Scientist: The target is the uncharacterized protein MJ1642 from Methanocaldococcus jannaschii, or possibly one domain of it: MEELGRNVDVSIFRILRFMNLRKYIGIDNEMLMYYFGKELSKNLNFKNFKELSNFYKEYKLGRIEMVSENPIKIRIYDCISCSGLPDVGKPLCHFEAGFLAGYIENVFNKKCYIIETHCWGLGNKFCQFEVRLVDNKKSENCFASSGDCNGYFGKNRTKKL

The starting design is a minibinder of 94 residues: NLLLSEEDQEVRDPLLPLVAPVLDKVLEERGDEVVSRTVSTARAARASGGSSPEAQQDRAGAANFFAYVYEFYRERGDREKAERALALRRELLQ

Computed backbone of the complex, before any changes:
Amino acid sequence: MEELGRNVDVSIFRILRFMNLRKYIGIDNEMLMYYFGKELSKNLNFKNFKELSNFYKEYKLGRIEMVSENPIKIRIYDCISCSGLPDVGKPLCHFEAGFLAGYIENVFNKKCYIIETHCWGLGNKFCQFEVRLVDNKKSENCFASSGDCNGYFGKNRTKKL
Amino acid sequence: NLLLSEEDQEVRDPLLPLVAPVLDKVLEERGDEVVSRTVSTARAARASGGSSPEAQQDRAGAANFFAYVYEFYRERGDREKAERALALRRELLQ
């Protein structure tokens, strides 16, 4: 059977990633993409990083690597969303952040928070994420004192010093 | 409620049920933050852009979002947040 997959221009894919839905829905596209990514990965329910990595390879989403397990750091080379885009002073990979967060929450059965520490949009040549599992005593490291470890959106507005 | 054109409403109406489960999760997890961010964006666009099409579109989107937020909190019995959403919508429709 011929596979359903075919080549498409990445520009079409990125239009969907970066489409401005605010006039129709009213919230920032960044929040929407994060939660879309999170829902998708929770439904795909990868059992381990090998399965996630195989998915990335099979669908040509980029090359994903576990850089560190403690603390959890995940890197994506040639990310389908942002590879080759210019430095715009902010991270761009909101769908991928949500996708990875949903994966981590499924595998560990715990809430997490995630930040994108490296991105083509920040001038890097890869995307990298740091993930921390929720620990009520350690949540003071989030910008919110309430233990809001989904503080991903707060990190998106962190000023560069 | 007439900041959206009839054509834009025809796009929004079928789109809203598809994204509603995600919107509900956003409101459950970060409702206060997203409401504050949405209204701040709309107010800033109004102050800087005035009557530009982009500023009007941002206001229309925000007003429609607050209608959704009103129903979300009303259905869950949070009158204070529901009334806030309605007041914010009225502000944007002026």
């Amino acid at each position: 059977m011929e596979e359903l997959g075919r080549n498409v221009d990445v520009s079409i894919f990125r239009i969907l990633r970066f489409m401005n839905l605010r006039k129709y829905i009213g919230i920032d596209n960044e929040m929407l993409m994060y939660y879309f990514g999170k829902e998708l990965s929770k439904n795909l329910n990868f059992k381990n990083f090998k399965e996630l990595s195989n998915f990335y390879k099979e669908y040509k989403l980029g090359r994903i690597e576990m850089v560190s397990e403690n603390p959890i750091k995940i890197r994506i080379y040639d990310c389908i969303s942002c590879s080759g885009l210019p430095d715009v002073g902010k991270p761009l990979c909101h769908f991928e952040a949500g996708f990875l967060a949903g994966y981590i929450e499924n595998v560990f059965n715990k809430k997490c928070y995630i930040i994108e520490t490296h991105c083509w949009g920040l001038g890097n040549k890869f995307c990298q994420f740091e993930v921390r599992l929720v620990d009520n005593k350690k949540s003071e490291n989030c910008f919110a004192s309430s233990g809001d470890c989904n503080g991903y959106f707060g990190k998106n507005r962190t000023k560069k010093l | 409620n007439l900041l959206l054109s009839e054509e834009d409403q025809e796009v929004r109406d079928p789109l809203l049920p598809l994204v509603a489960p995600v919107l509900d999760k956003v409101l459950e997890e970060r409702g206060d933050e997203v409401v504050s961010r949405t209204v701040s964006t709309a107010r800033a666009a109004r102050a800087s852009g005035g009557s530009s099409p982009e500023a009007q579109q941002d206001r229309a989107g925000a007003a429609n979002f607050f209608a959704y937020v009103y129903e979300f909190y009303r259905e869950r019995g949070d009158r204070e947040k529901a009334e806030r959403a309605l007041a914010l919508r009225r502000e944007l429709l002026q």

What does the site look like?

Colleague: Target residues M19 to I27 run through loop and helix, mixing hydrophobic side chains with the basic R22 and K23. A helical stretch then presents M31, L32, Y35 and F36, followed by the charged K38, E39 and K42. Loops later in the chain add F143 and F153. All the structures and outcomes we discuss are computed predictions, not measurements.

Scientist: How does V11->T/K25->R/V26->I/R30->Y, in the binder's first helix, compare with the start?

Colleague: It ranks about level, so the start remains the parent, the design we build on. Neither sequence can be placed reliably on the target, which leaves no contacts to compare.

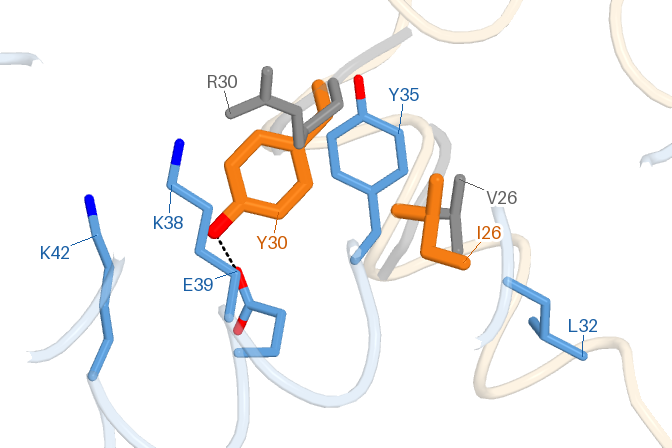
R30->Y and V26->I near target L32, Y35 and E39, with the old binder laid onto the new pose, old side chains gray, new ones orange and target residues blue. Dashes in these pictures mark polar contacts in a single prediction; the discussion ignores those that don't recur across predictions.

Scientist: What about R30->Y/F65->N?

Colleague: That mutant scores below the parent and is dropped. It adds an aromatic ring to the first helix and trades one for a small amide in the second. Its placement is also uncertain, so contacts cannot explain the decline.

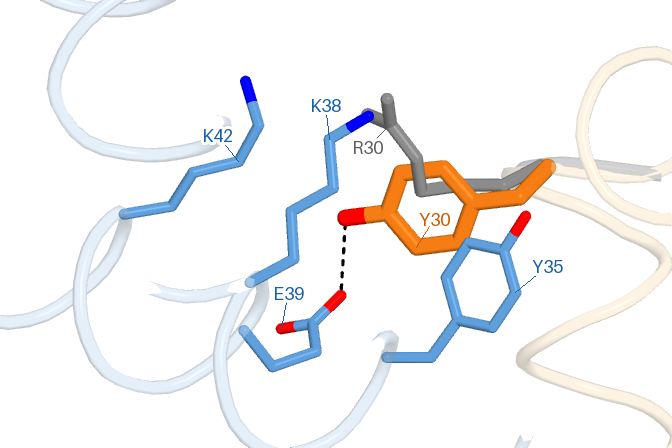
R30->Y near target Y35, K38 and E39, with the old binder overlaid on the new pose.

Scientist: And R30->N alone?

Colleague: It ranks higher and becomes the parent. The binder now has a credible placement, with its N30 resting against target Y35. A short, neutral amide may settle there more easily than a long, charged arginine in this particular parent, though that need not hold in other backgrounds.

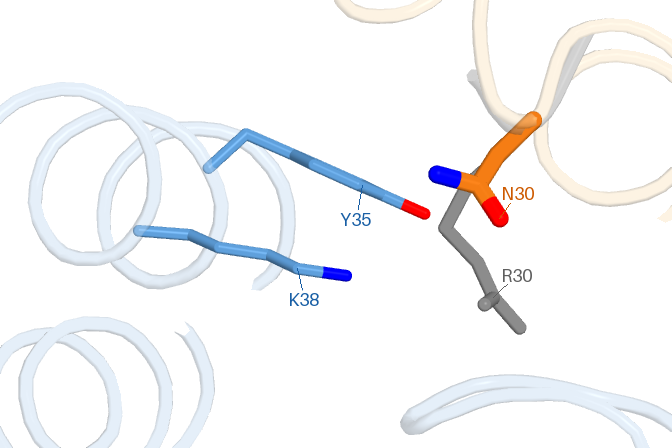
R30->N beside target Y35 and K38, with the old binder overlaid on the new pose.

Scientist: With N30 in place, what does R37->Q/A62->S do?

Colleague: It ranks lower, and neither substitution stays. In the parent, binder R37 on the first helix forms a salt bridge with target D28 and lies against M31 and F153, while binder A62 on the second grazes target G26. The mutant has no dependable placement. Glutamine lacks the charge for that bridge, which could matter, but the serine may contribute too.

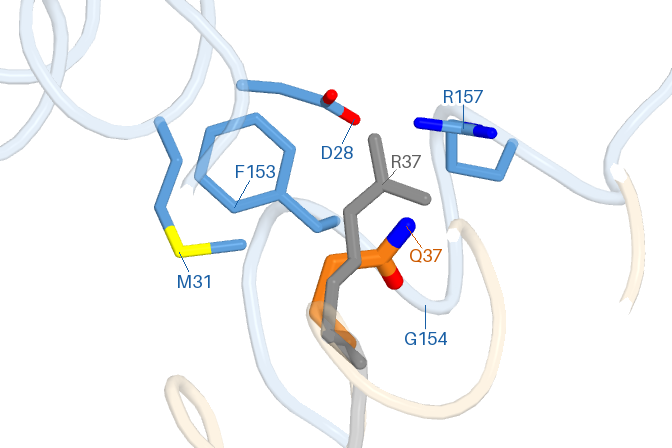
R37->Q among target D28, M31 and F153.

Scientist: How does V11->I/E28->D/N30->F/T38->L fare?

Colleague: It scores below the parent, which we keep. Along the parent's first helix, V11 meets target Y24, N30 meets target Y35, T38 brushes target G26, I27 and M31, and E28 has no consistent partner. All three contacting side chains grow, so crowding is possible, but the mutant's position is too uncertain to tell.

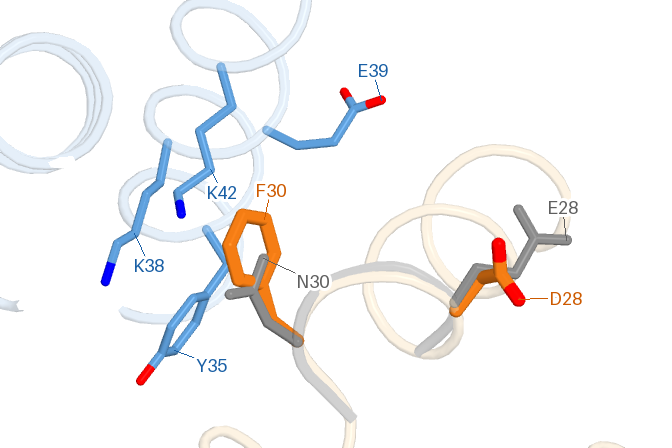
N30->F and E28->D near target Y35, K38 and E39, with the old binder overlaid on the new pose.

Scientist: What happens with N30->Y/S36->A/R37->H/G61->S?

Colleague: This ranks slightly higher, and all four substitutions carry forward. Binder Y30 keeps the contact with target Y35 and reaches K38 and E39, hydrogen bonding to the latter. Binder H37 stays against target M31 and F153, with a hydrogen bond to D28 replacing the salt bridge. On the second helix, S61 hydrogen bonds to the backbone of target K23, where glycine only skimmed the surface. Binder position 36 has no stable contact before or after.

Elsewhere, binder L16 gains target I25, binder V22 gains target L32, and binder V19 switches from target F36 to L21, while binder D58 loses target R22. No single substitution can claim the small gain.

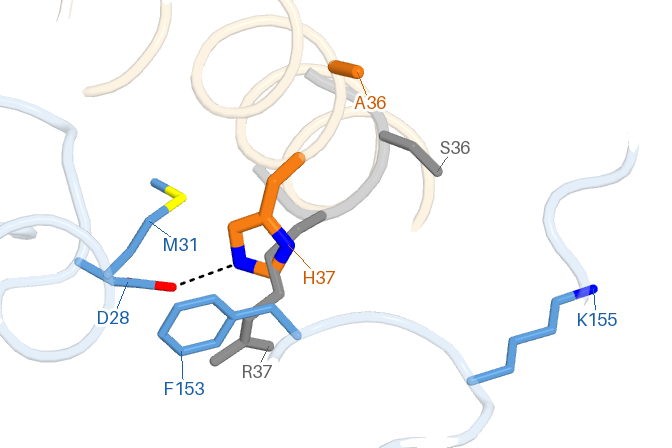
R37->H and S36->A near target D28, M31 and F153.

Scientist: Does D8->E, early in the first helix, change anything?

Colleague: The ranking hardly moves, so D8 stays. The longer glutamate keeps the contact with target Y24 and adds a salt bridge to K23, and binder E33 gains another to target K111. However, binder Y30 and S61 lose their hydrogen bonds, so gains and losses may cancel.

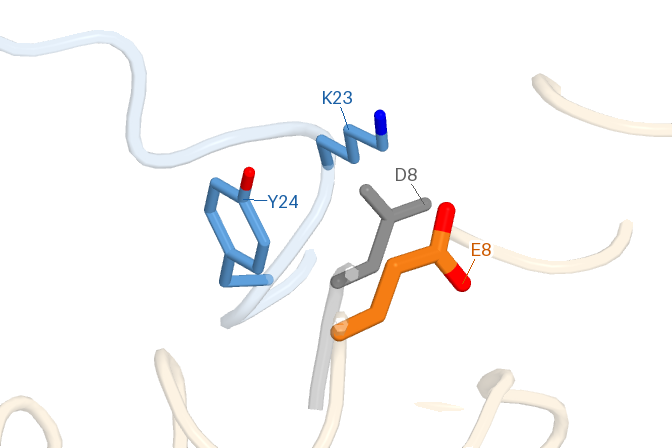
D8->E beside target K23 and Y24.

Scientist: And F65->L in the second helix?

Colleague: It scores about the same and is not adopted. Leucine lies against target G26 and I27 just as phenylalanine does, suggesting that this loop contact needs no aromatic ring. The hydrogen bond from binder Y30 to target E39 disappears without evident cost.

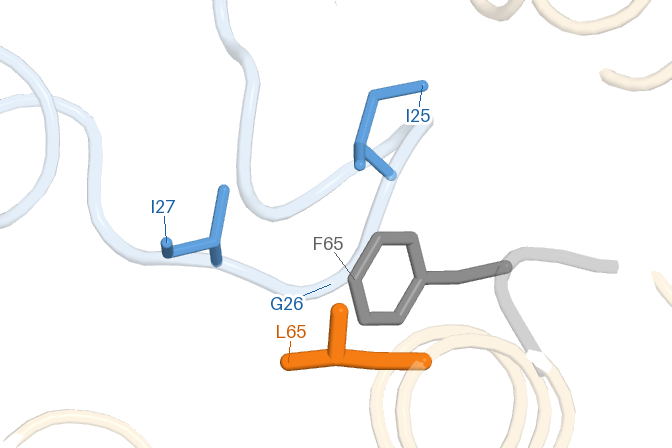
F65->L beside target I25, G26 and I27.

Scientist: What does L15->Y do?

Colleague: It ranks far lower, so leucine stays. Binder L15, on the first helix, nestles among target M19, L21 and I25, and with tyrosine the binder has no reliable placement. Presumably this hydrophobic patch accommodates leucine better than a larger, rigid ring with a polar hydroxyl.

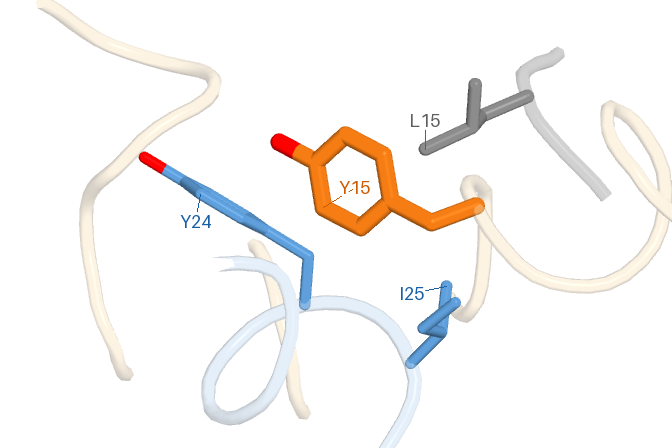
L15->Y near target Y24 and I25, with the old binder overlaid on the new pose.

Scientist: How about E29->Y, further along that helix?

Colleague: That scores far below the parent and is discarded. Binder E29 touches target E39, so removing a like-charge pairing might look helpful, yet the mutant's placement becomes uncertain. The contacts do not explain this result.

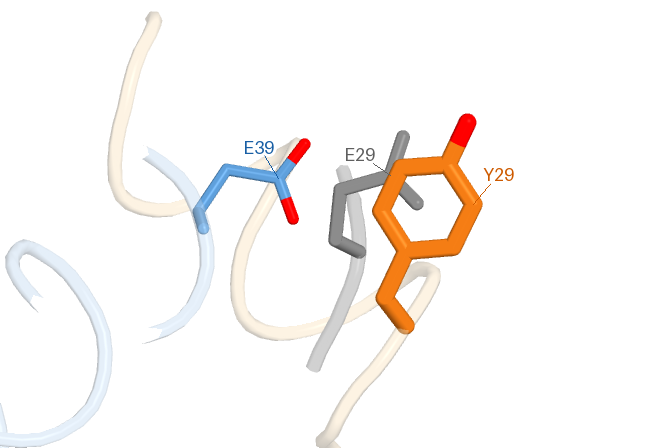
E29->Y beside target E39.

Scientist: Where does Y30->R/F65->L land?

Colleague: Roughly even with the parent, which is retained. Binder R30 touches and hydrogen bonds to target Y35, but gives up tyrosine's contact with E39 and brings positive charge near K38. Binder L65 still meets target G26 and I27. The binder shifts, moving its V19 to target L32 and its V22 to target Y35, and its K25 loses a salt bridge with target E39. That rearrangement may be how this background tolerates arginine.

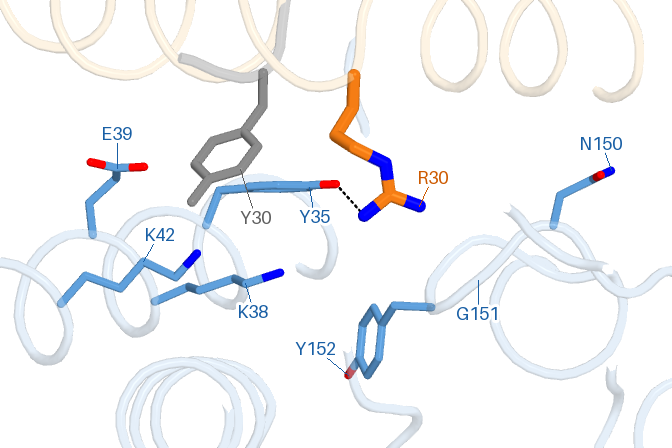
Y30->R near target Y35, K38, E39 and N150.

Scientist: And A20->S/Y30->R/S52->D/S61->G?

Colleague: The mutant ranks lower and is set aside. Binder A20 in the first helix and S52 in a loop have no regular target partners, whereas Y30 and S61 both form hydrogen bonds. Glycine removes a hydroxyl and can loosen a helix, but with four substitutions and no trustworthy new placement, the cause remains open.

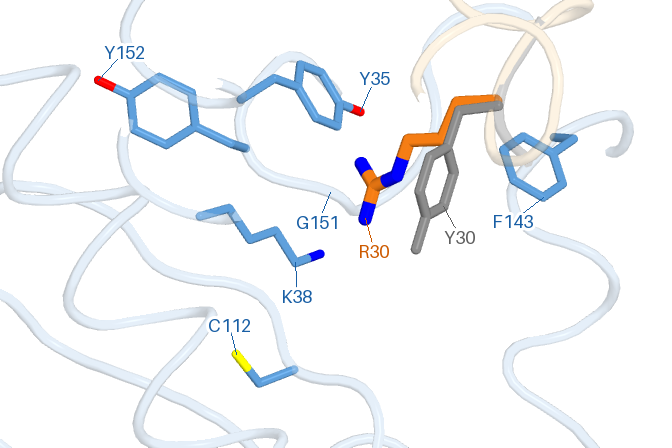
Y30->R near target Y35, K38 and F143, with the old binder overlaid on the new pose.

Scientist: What comes of V11->T/K25->I/Y30->Q/S61->G?

Colleague: It scores far below the parent, so nothing carries forward. Each substitution alters a contact: binder V11 with target Y24, K25 with target E39, Y30 with target Y35, K38 and E39, and S61 with the backbone of target K23. Disturbing packing, a salt bridge and hydrogen bonds together may be why no clear placement emerges.

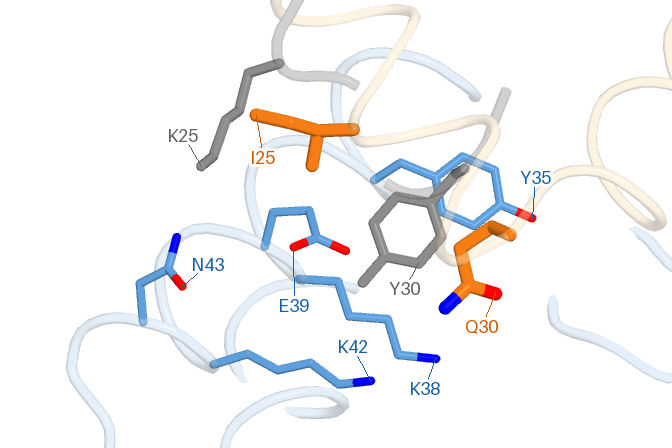
Y30->Q and K25->I near target Y35, K38, E39 and K42.

Scientist: What about D8->E/Q9->R?

Colleague: It ranks far lower, and the parent stands. Binder D8 touches target Y24, Q9 has no lasting contact, and the mutant cannot be placed with confidence. Since D8->E alone is neutral, the arginine is implicated, by itself or together with E8. The contacts do not show why.

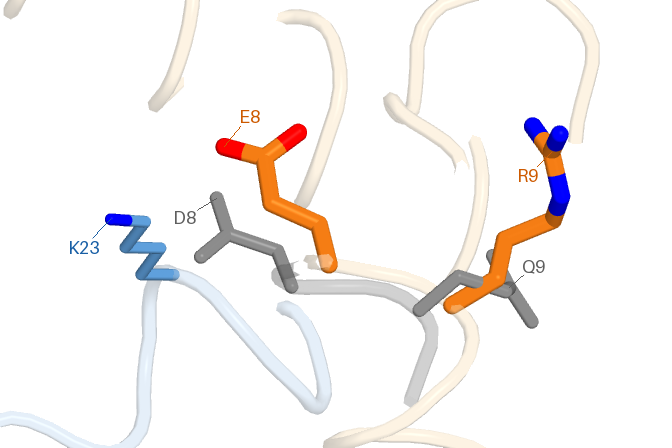
D8->E and Q9->R near target K23, with the old binder overlaid on the new pose.

Scientist: How does A60->I/F65->L, in the second helix, compare?

Colleague: It scores far above the parent and replaces it. F65->L alone is neutral, so I60 makes the difference, perhaps in cooperation with L65. Yet neither alanine nor isoleucine at binder position 60 steadily touches the target. Binder L65 keeps target G26 and I27, binder L23 gains target I27 and L32, and binder S61 loses its hydrogen bond to target K23. The bulkier isoleucine may act indirectly, adjusting how the binder's helices pack and present L23.

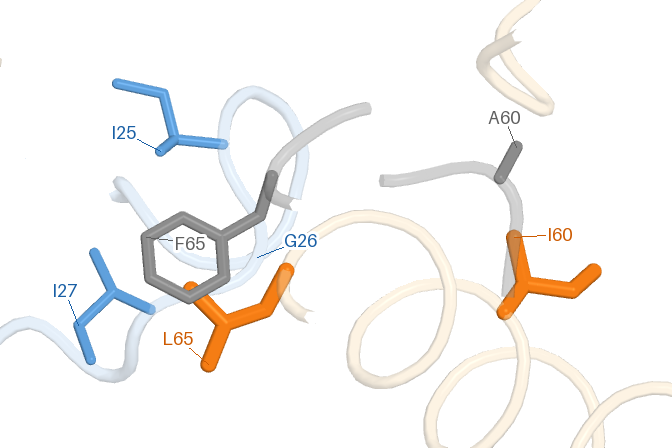
F65->L and A60->I with target I25, G26 and I27.

Scientist: Which design is best overall?

Colleague: That mutant, which carries R30->Y/S36->A/R37->H/A60->I/G61->S/F65->L. It ranks far higher than the start, and its predicted interface is moderately confident. Its sequence is: NLLLSEEDQEVRDPLLPLVAPVLDKVLEEYGDEVVAHTVSTARAARASGGSSPEAQQDRISAANLFAYVYEFYRERGDREKAERALALRRELLQ

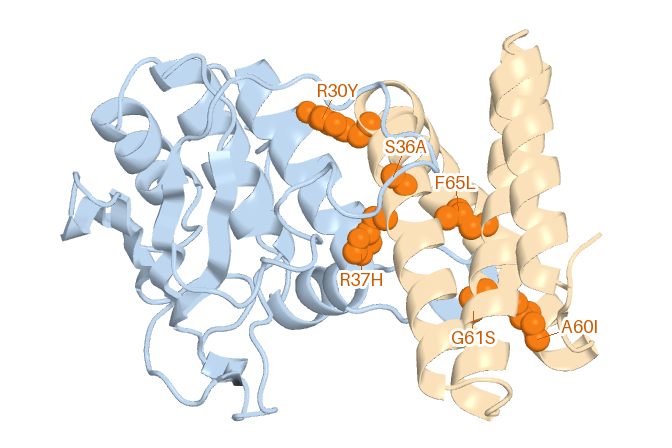
The whole final complex, with the target pale blue, the binder pale orange and side chains that differ from the start as orange spheres.

Scientist: So what does this target want from a binder?

Colleague: The predictions favor a first helix with an aliphatic face. Binder V11, L15, L16 and V19 cover target M19, L21, Y24 and I25, while binder V22, L23 and V26 cover target I27, L32, Y35 and F36. Further along, binder Y30 meets target Y35, though arginine is tolerated in one background, and H37 meets target F153. Binder D32, V35, K81 and R84 gather around target F143, but no mutant tests them.

Complementary charges accompany this packing: binder D8 pairs with target K23, K25 with target E39, and D58 with target R22. On the second helix, the favored combination is hydrophobic I60 with L65, alongside a small polar S61 that now hydrogen bonds to the backbone of target R22.

The predictions argue against tyrosine at binder positions 15 and 29, arginine at 9 alongside E8, and stripping several polar contacts at once. They also caution against judging by charge alone, since neither adding a salt bridge nor removing a like-charge pair necessarily improves predicted binding.